The target is an Actinomycetes YlxR domain-containing protein: MRRHGKLEYGGQAAPLRTCVGCRIRTVKSELLRLVVVEGRVVPDPLGRLPGRGASLHPTLRCLELAERRRAFPRAFRVTGPLDATPVRAHLEGLDAD

The starting nanobody, numbered sequentially along its chain, is: QVQLVESGGGLVQAGGSLRLSCAASGNLYDFVVWGWYRQTPGSQRELVATIAIFRDSTAGNTNYVDSVKGRFTISGDNAKNTVYLQMSSLKPEDTAVYYCNLLNMRFSGGRVYDYWGQGTQVTVSS

All structures and outcomes here are computed, and none has been measured by experiment.

The binder with Y29F, R55K, L103Q and M105Y is expected to bind more avidly than the starting design, and it becomes the parent. In CDR3, M105 rests against target P43, whereas tyrosine hydrogen-bonds to that residue's backbone, a plausible source of the gain. Q103 keeps leucine's contact with target L46 but lets go of R48. Positions 29 and 55 have no lasting contact, and no single swap can be credited.

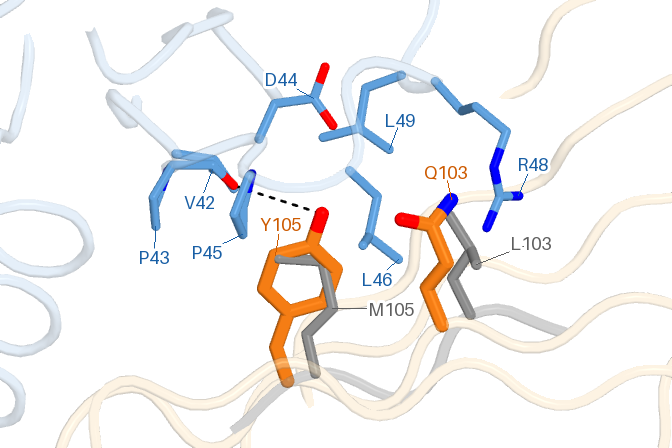
M105Y and L103Q near target P43, L46 and R48, with old side chains gray, new ones orange and target residues blue. These views use one predicted model apiece and draw its polar contacts as dashes; a bond that most other predictions lack is treated as absent in the text.

When A52G, F54Y, G109E and V112I are introduced, the predicted complex is far weaker, and the parent stays. No reliable pose emerges, so the new contacts are unknown. In the parent, F54 lies across target V37, R40 and V42, a largely nonpolar patch that may not suit an added hydroxyl.

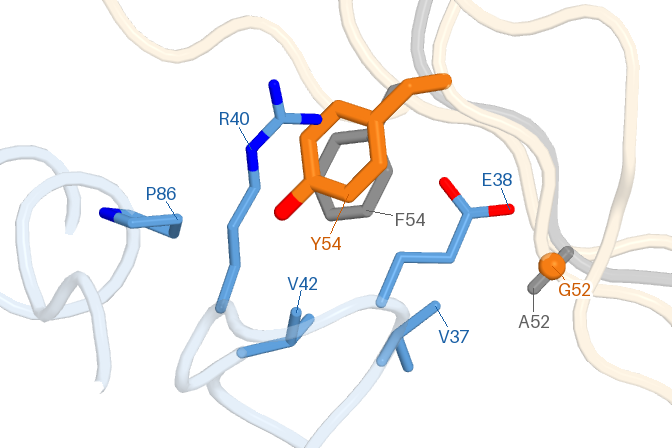
F54Y and A52G with target V37, R40 and V42.

For R106D and G109K, the prediction is a gain of affinity, and both swaps join the parent. Position 106 has no stable contact before or after. G109 only grazes target G93, while lysine also reaches L94 and D97, perhaps benefiting from the aspartate's opposite charge. Elsewhere, binder A52 and F54 settle onto target V37 and P86 respectively, although binder F107 leaves target V42.

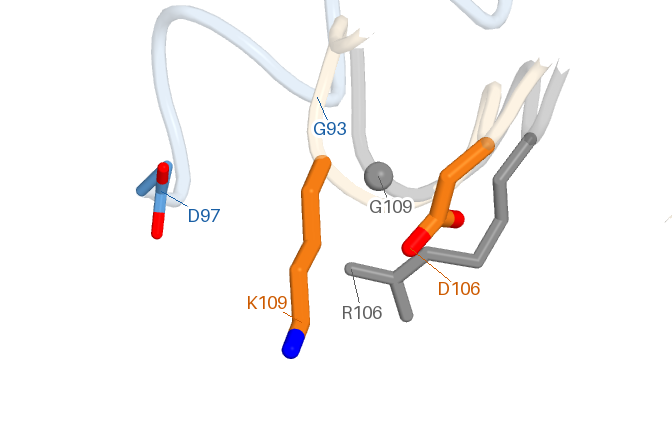
G109K and R106D with target G93 and D97.

The variant with T58S and Y105F is predicted to bind more avidly than the parent and replaces it. Position 58 stays off the interface. Without its hydroxyl, residue 105 loses the hydrogen bond to target P43 and only brushes P43, P45 and L49. That bond therefore seems dispensable, but the contacts do not explain the improvement.

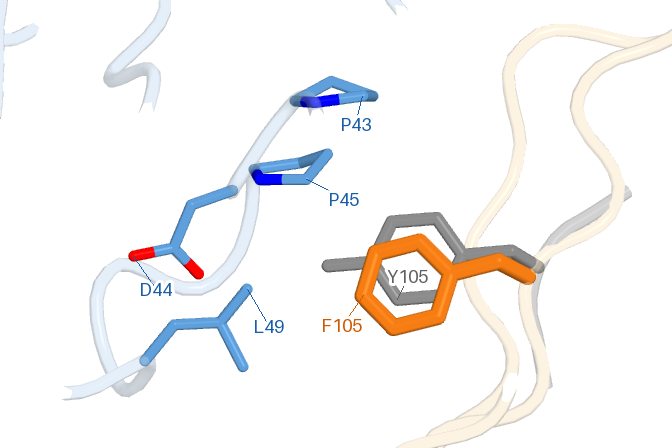
Y105F beside target P43, P45 and L49.

With S108L and R111Y, the modelled complex is much weaker than the parent's. R111 forms a salt bridge with target D97, which tyrosine trades for a glancing contact with target H90. Leucine at 108 merely skims target A89 and G93. Losing the charge pair is the likely cost, with little nonpolar packing in return.

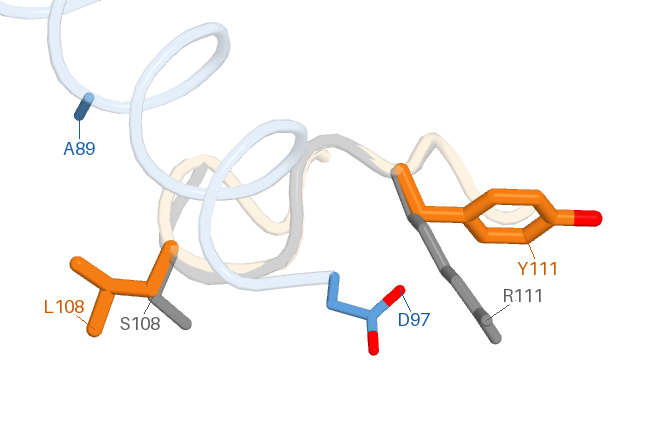
R111Y and S108L with target A89 and D97.

F54I, S108G, V112I and D114W bring a large predicted loss of affinity, with no trustworthy pose. The swaps remove both the ring covering target V37, R40, V42 and P86 and the aspartate paired with target R48. Either loss could matter, and this variant cannot separate them.

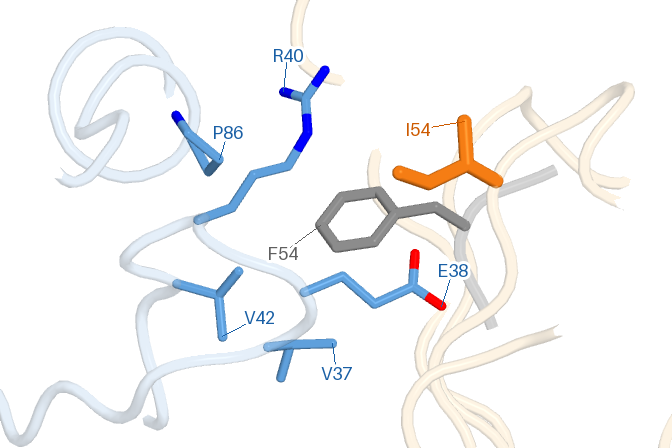
F54I with target V37, R40, V42 and P86.

The binder with F54W and G110T is expected to bind far less avidly than the parent. Tryptophan keeps phenylalanine's partners and adds a hydrogen bond to the backbone of target V37. Threonine packs against target H90, G93 and L94, which glycine only grazes, and bonds to the H90 backbone. These richer contacts do not account for the result; one possibility is that CDR3 needs glycine's backbone freedom at 110.

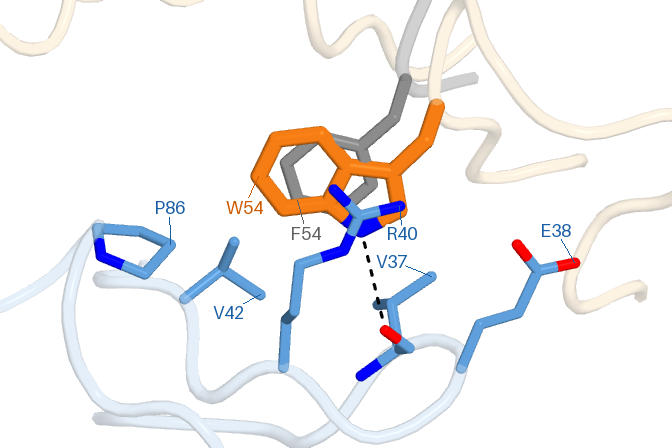
F54W against target V37, R40, V42 and P86.

When G110Y and V112F are introduced, the computed complex is far weaker. Tyrosine lies along target A89, E92 and G93, and F112 extends valine's contact with target P45 to L46. Meanwhile binder F107 comes off target P43, suggesting that the extra bulk disturbs how CDR3 sits.

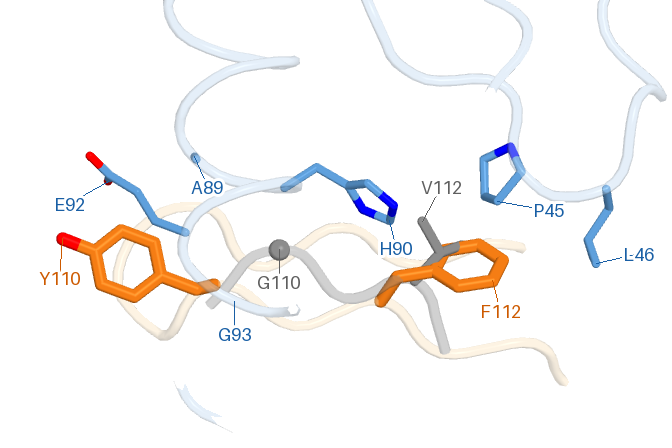
G110Y and V112F near target P45, L46, A89 and G93, with the old binder laid onto the new pose.

For F54S and F107Y, the predicted outcome is a loss of affinity. Serine hydrogen-bonds to target E38 but vacates the patch that F54 covers. The pose shifts, and residue 107 moves from target P43, P86 and A89 to R40, V42 and P86. Its ring seems to fill part of the vacancy, but binder F31, A52 and S57 lose their respective contacts with target V42, V37 and E38.

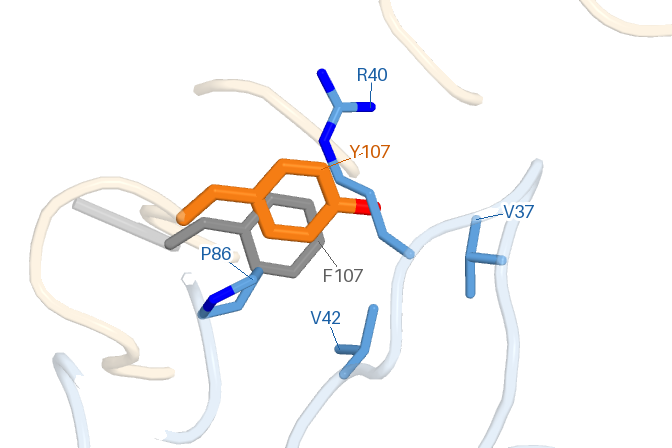
F107Y near target R40, V42 and P86, with the old binder laid onto the new pose.

The variant carrying D56I and Q103N is predicted to bind much less avidly than the parent, and it cannot be placed with confidence. Isoleucine has no charge to sustain the salt bridge from D56 to target R40. Asparagine, a carbon shorter than glutamine, may also fall short of target L46.

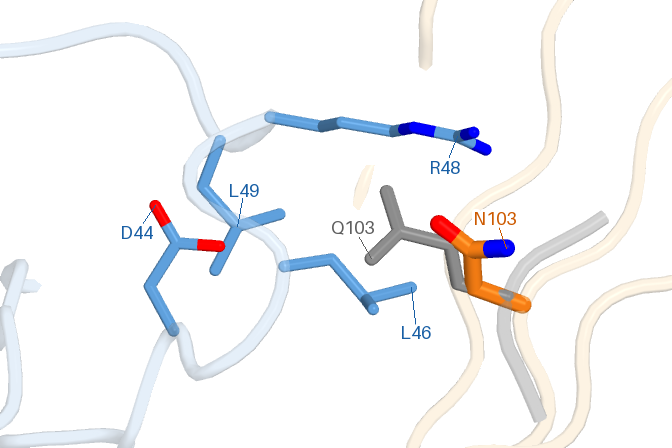
Q103N with target D44, L46 and R48.

Introducing V33I and F105T makes the modelled complex far weaker. Isoleucine meets target L49 just as valine does, while threonine loses the light touch of F105 on target P43, P45 and L49. Binder A52 and F54 also slip off target V37 and P86 respectively. The ring at 105 may support the interface more than its sparse contacts suggest.

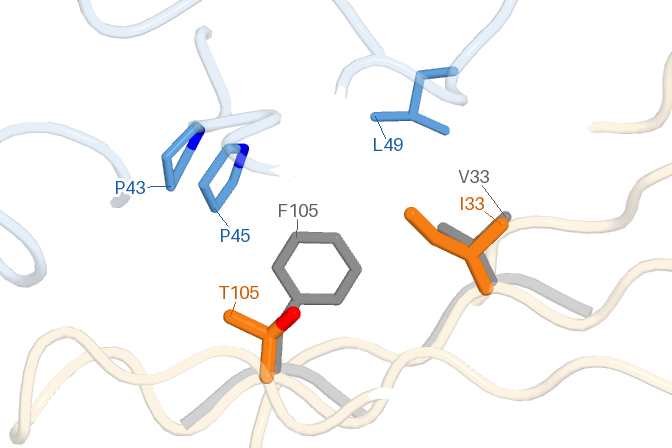
V33I and F105T with target P43, P45 and L49.

F31Y and F54Y give a predicted drop in affinity. Both rings leave target V42 as the pose shifts: Y31 lies on target V37 and L49, while Y54 turns to target E38 and hydrogen-bonds to R40. The salt bridge from binder D56 to target R40 disappears, as does the bond from binder S57 to target E38. The hydroxyls may draw the rings away from a surface better suited to plain phenylalanine.

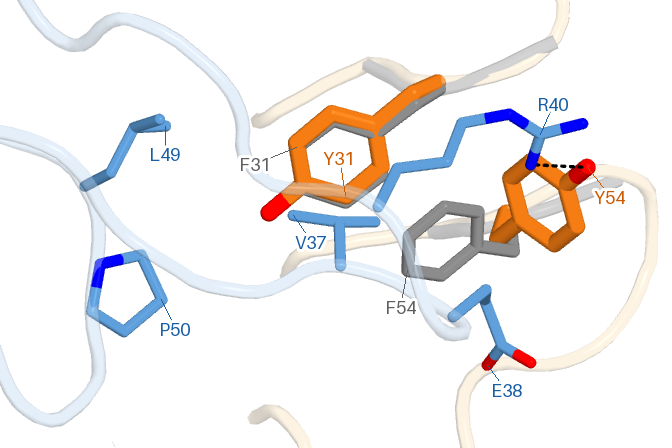
F54Y and F31Y near target V37, E38, R40 and L49, with the old binder laid onto the new pose.

The binder with F31V and D114T is expected to bind far less avidly than the parent, and its placement is uncertain. Valine is probably too small to span target V37 and V42 as F31 does, and neutral threonine cannot replace the salt bridge from D114 to target R48.

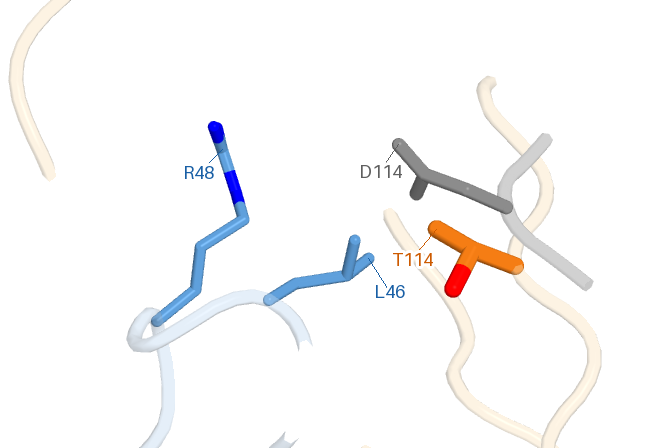
D114T with target L46 and R48.

When D30G, A52G, I53R and Q103E are introduced, the predicted complex is much weaker. Glutamate at 103 gains a salt bridge with target R48 but also sits near target D44, where repulsion may offset it. G52 lacks the methyl that alanine presses against target V37. Positions 30 and 53 make no lasting contact, though they could affect loop shape.

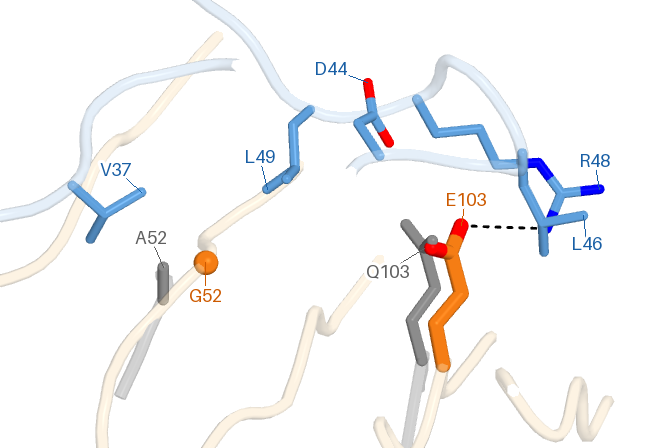
Q103E and A52G with target V37, D44, L46 and R48.

For A52I, N101D, Q103M and G110L, the computed outcome is a large loss of affinity. I52 keeps target V37 and adds P50, D101 turns a hydrogen bond with target R48 into a salt bridge, and residue 103 moves from target L46 to R48. Leucine at 110 packs against target H90, G93 and L94. The contacts offer no clear cause, though the result again fits a preference for glycine at 110.

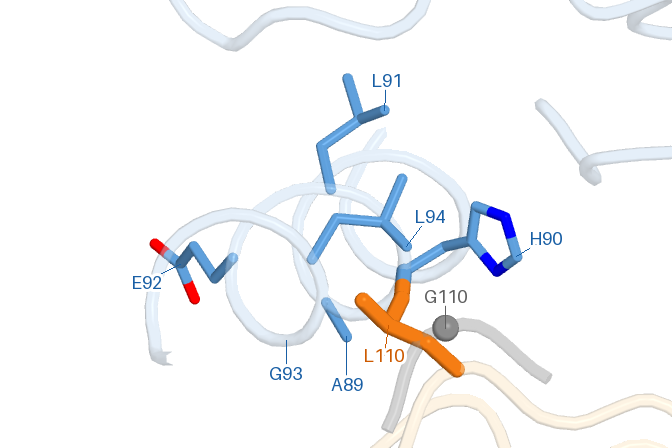
G110L beside target H90, G93 and L94.

The variant with F31M and K109N is predicted to bind far less avidly than the parent. Methionine holds target V42 but not V37, and binder A52 loses target V37 too. Asparagine gives up lysine's charge and its light contact with target D97. Thinner nonpolar packing and weaker electrostatic attraction may both contribute.

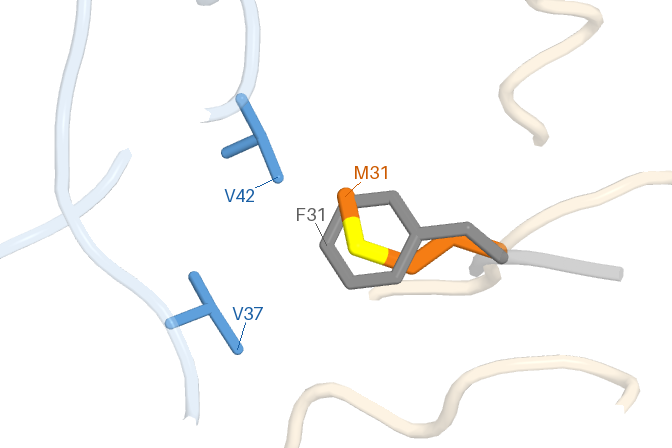
F31M beside target V37 and V42.

With N101F and D114S, the modelled complex is much weaker. In the parent, N101 hydrogen-bonds to target R48 and D114 forms a salt bridge with it. Phenylalanine finds no stable partner, and serine only brushes target L46. New hydrogen bonds elsewhere apparently cannot make up for releasing the arginine.

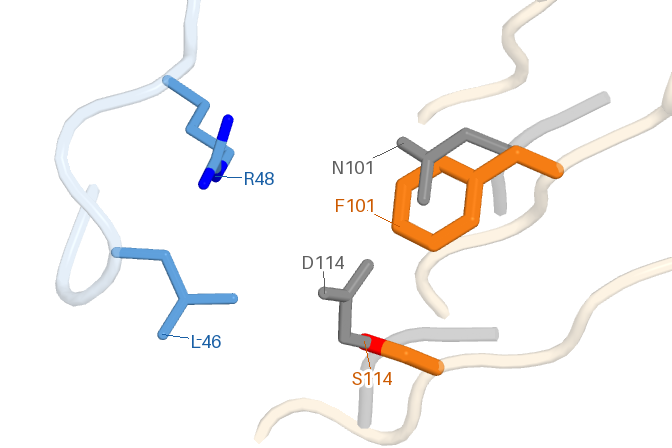
D114S and N101F with target L46 and R48.

D56W, F105I, F107Y and K109L produce a large predicted loss of affinity and no dependable pose. The swaps remove the charges facing target R40 and D97 and alter both phenylalanines near target P43. Any of these could be responsible.

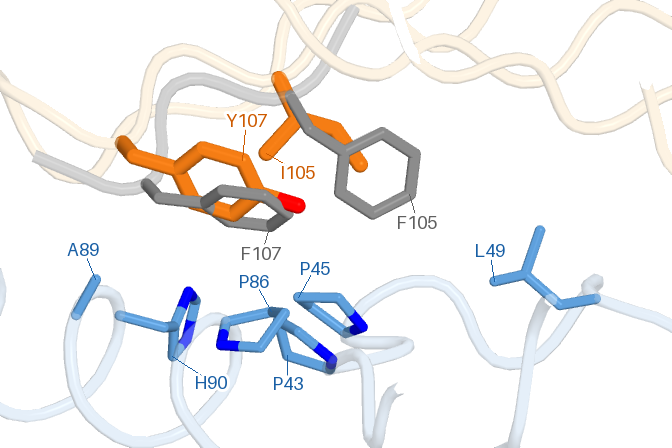
F107Y and F105I near target P43, P45, P86 and A89, with the variant laid onto the parent's pose.

The binder with V33P and D114E is expected to bind less avidly than the parent. Proline keeps valine's contact with target L49, and glutamate preserves both the packing on target L46 and the salt bridge with R48. The losses appear in CDR2, where A52, F54 and S57 part from target V37, P86 and E38 respectively. The longer acid or the rigid proline may subtly change how the loops are seated.

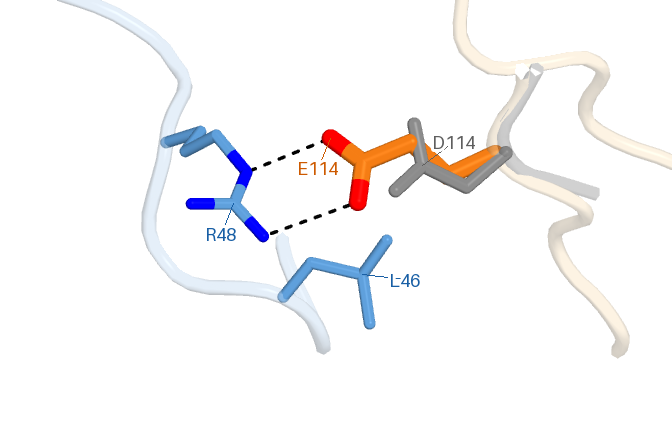
D114E with target L46 and R48.

The best design is the parent formed by the fourth variant, and it is predicted to bind far better than the start. It carries Y29F, R55K, T58S, L103Q, M105F, R106D and G109K: QVQLVESGGGLVQAGGSLRLSCAASGNLFDFVVWGWYRQTPGSQRELVATIAIFKDSSAGNTNYVDSVKGRFTISGDNAKNTVYLQMSSLKPEDTAVYYCNLQNFDFSKGRVYDYWGQGTQVTVSS

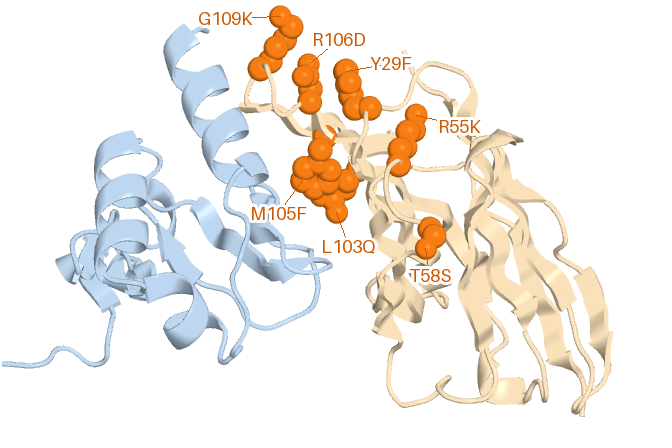
The final complex, with the target pale blue, the binder pale orange and side chains that differ from the start as orange spheres.

The predictions favor a binder that covers the target's nonpolar strand surface and pairs with the charges around it, although every variant combines swaps, so each position's role is inferred. Phenylalanines at binder 31 and 54 cover target V37 and V42, with a small alanine at 52 alongside. In CDR3, F107 lies on target P43, P86 and A89, an aromatic ring is preferred at 105, and glutamine at 103 meets target L46. The favored polar pairings are binder D56 with target R40, binder S57 with target E38, binder N101 and D114 with target R48, and binder R111 with target D97, with binder K109 close by.

The predictions disfavor removing those charge pairs, resizing or hydroxylating the rings at 31 and 54, placing an acid near target D44, and replacing binder G110. Added bulk or extra hydrogen bonds are no assurance of better predicted binding on this surface.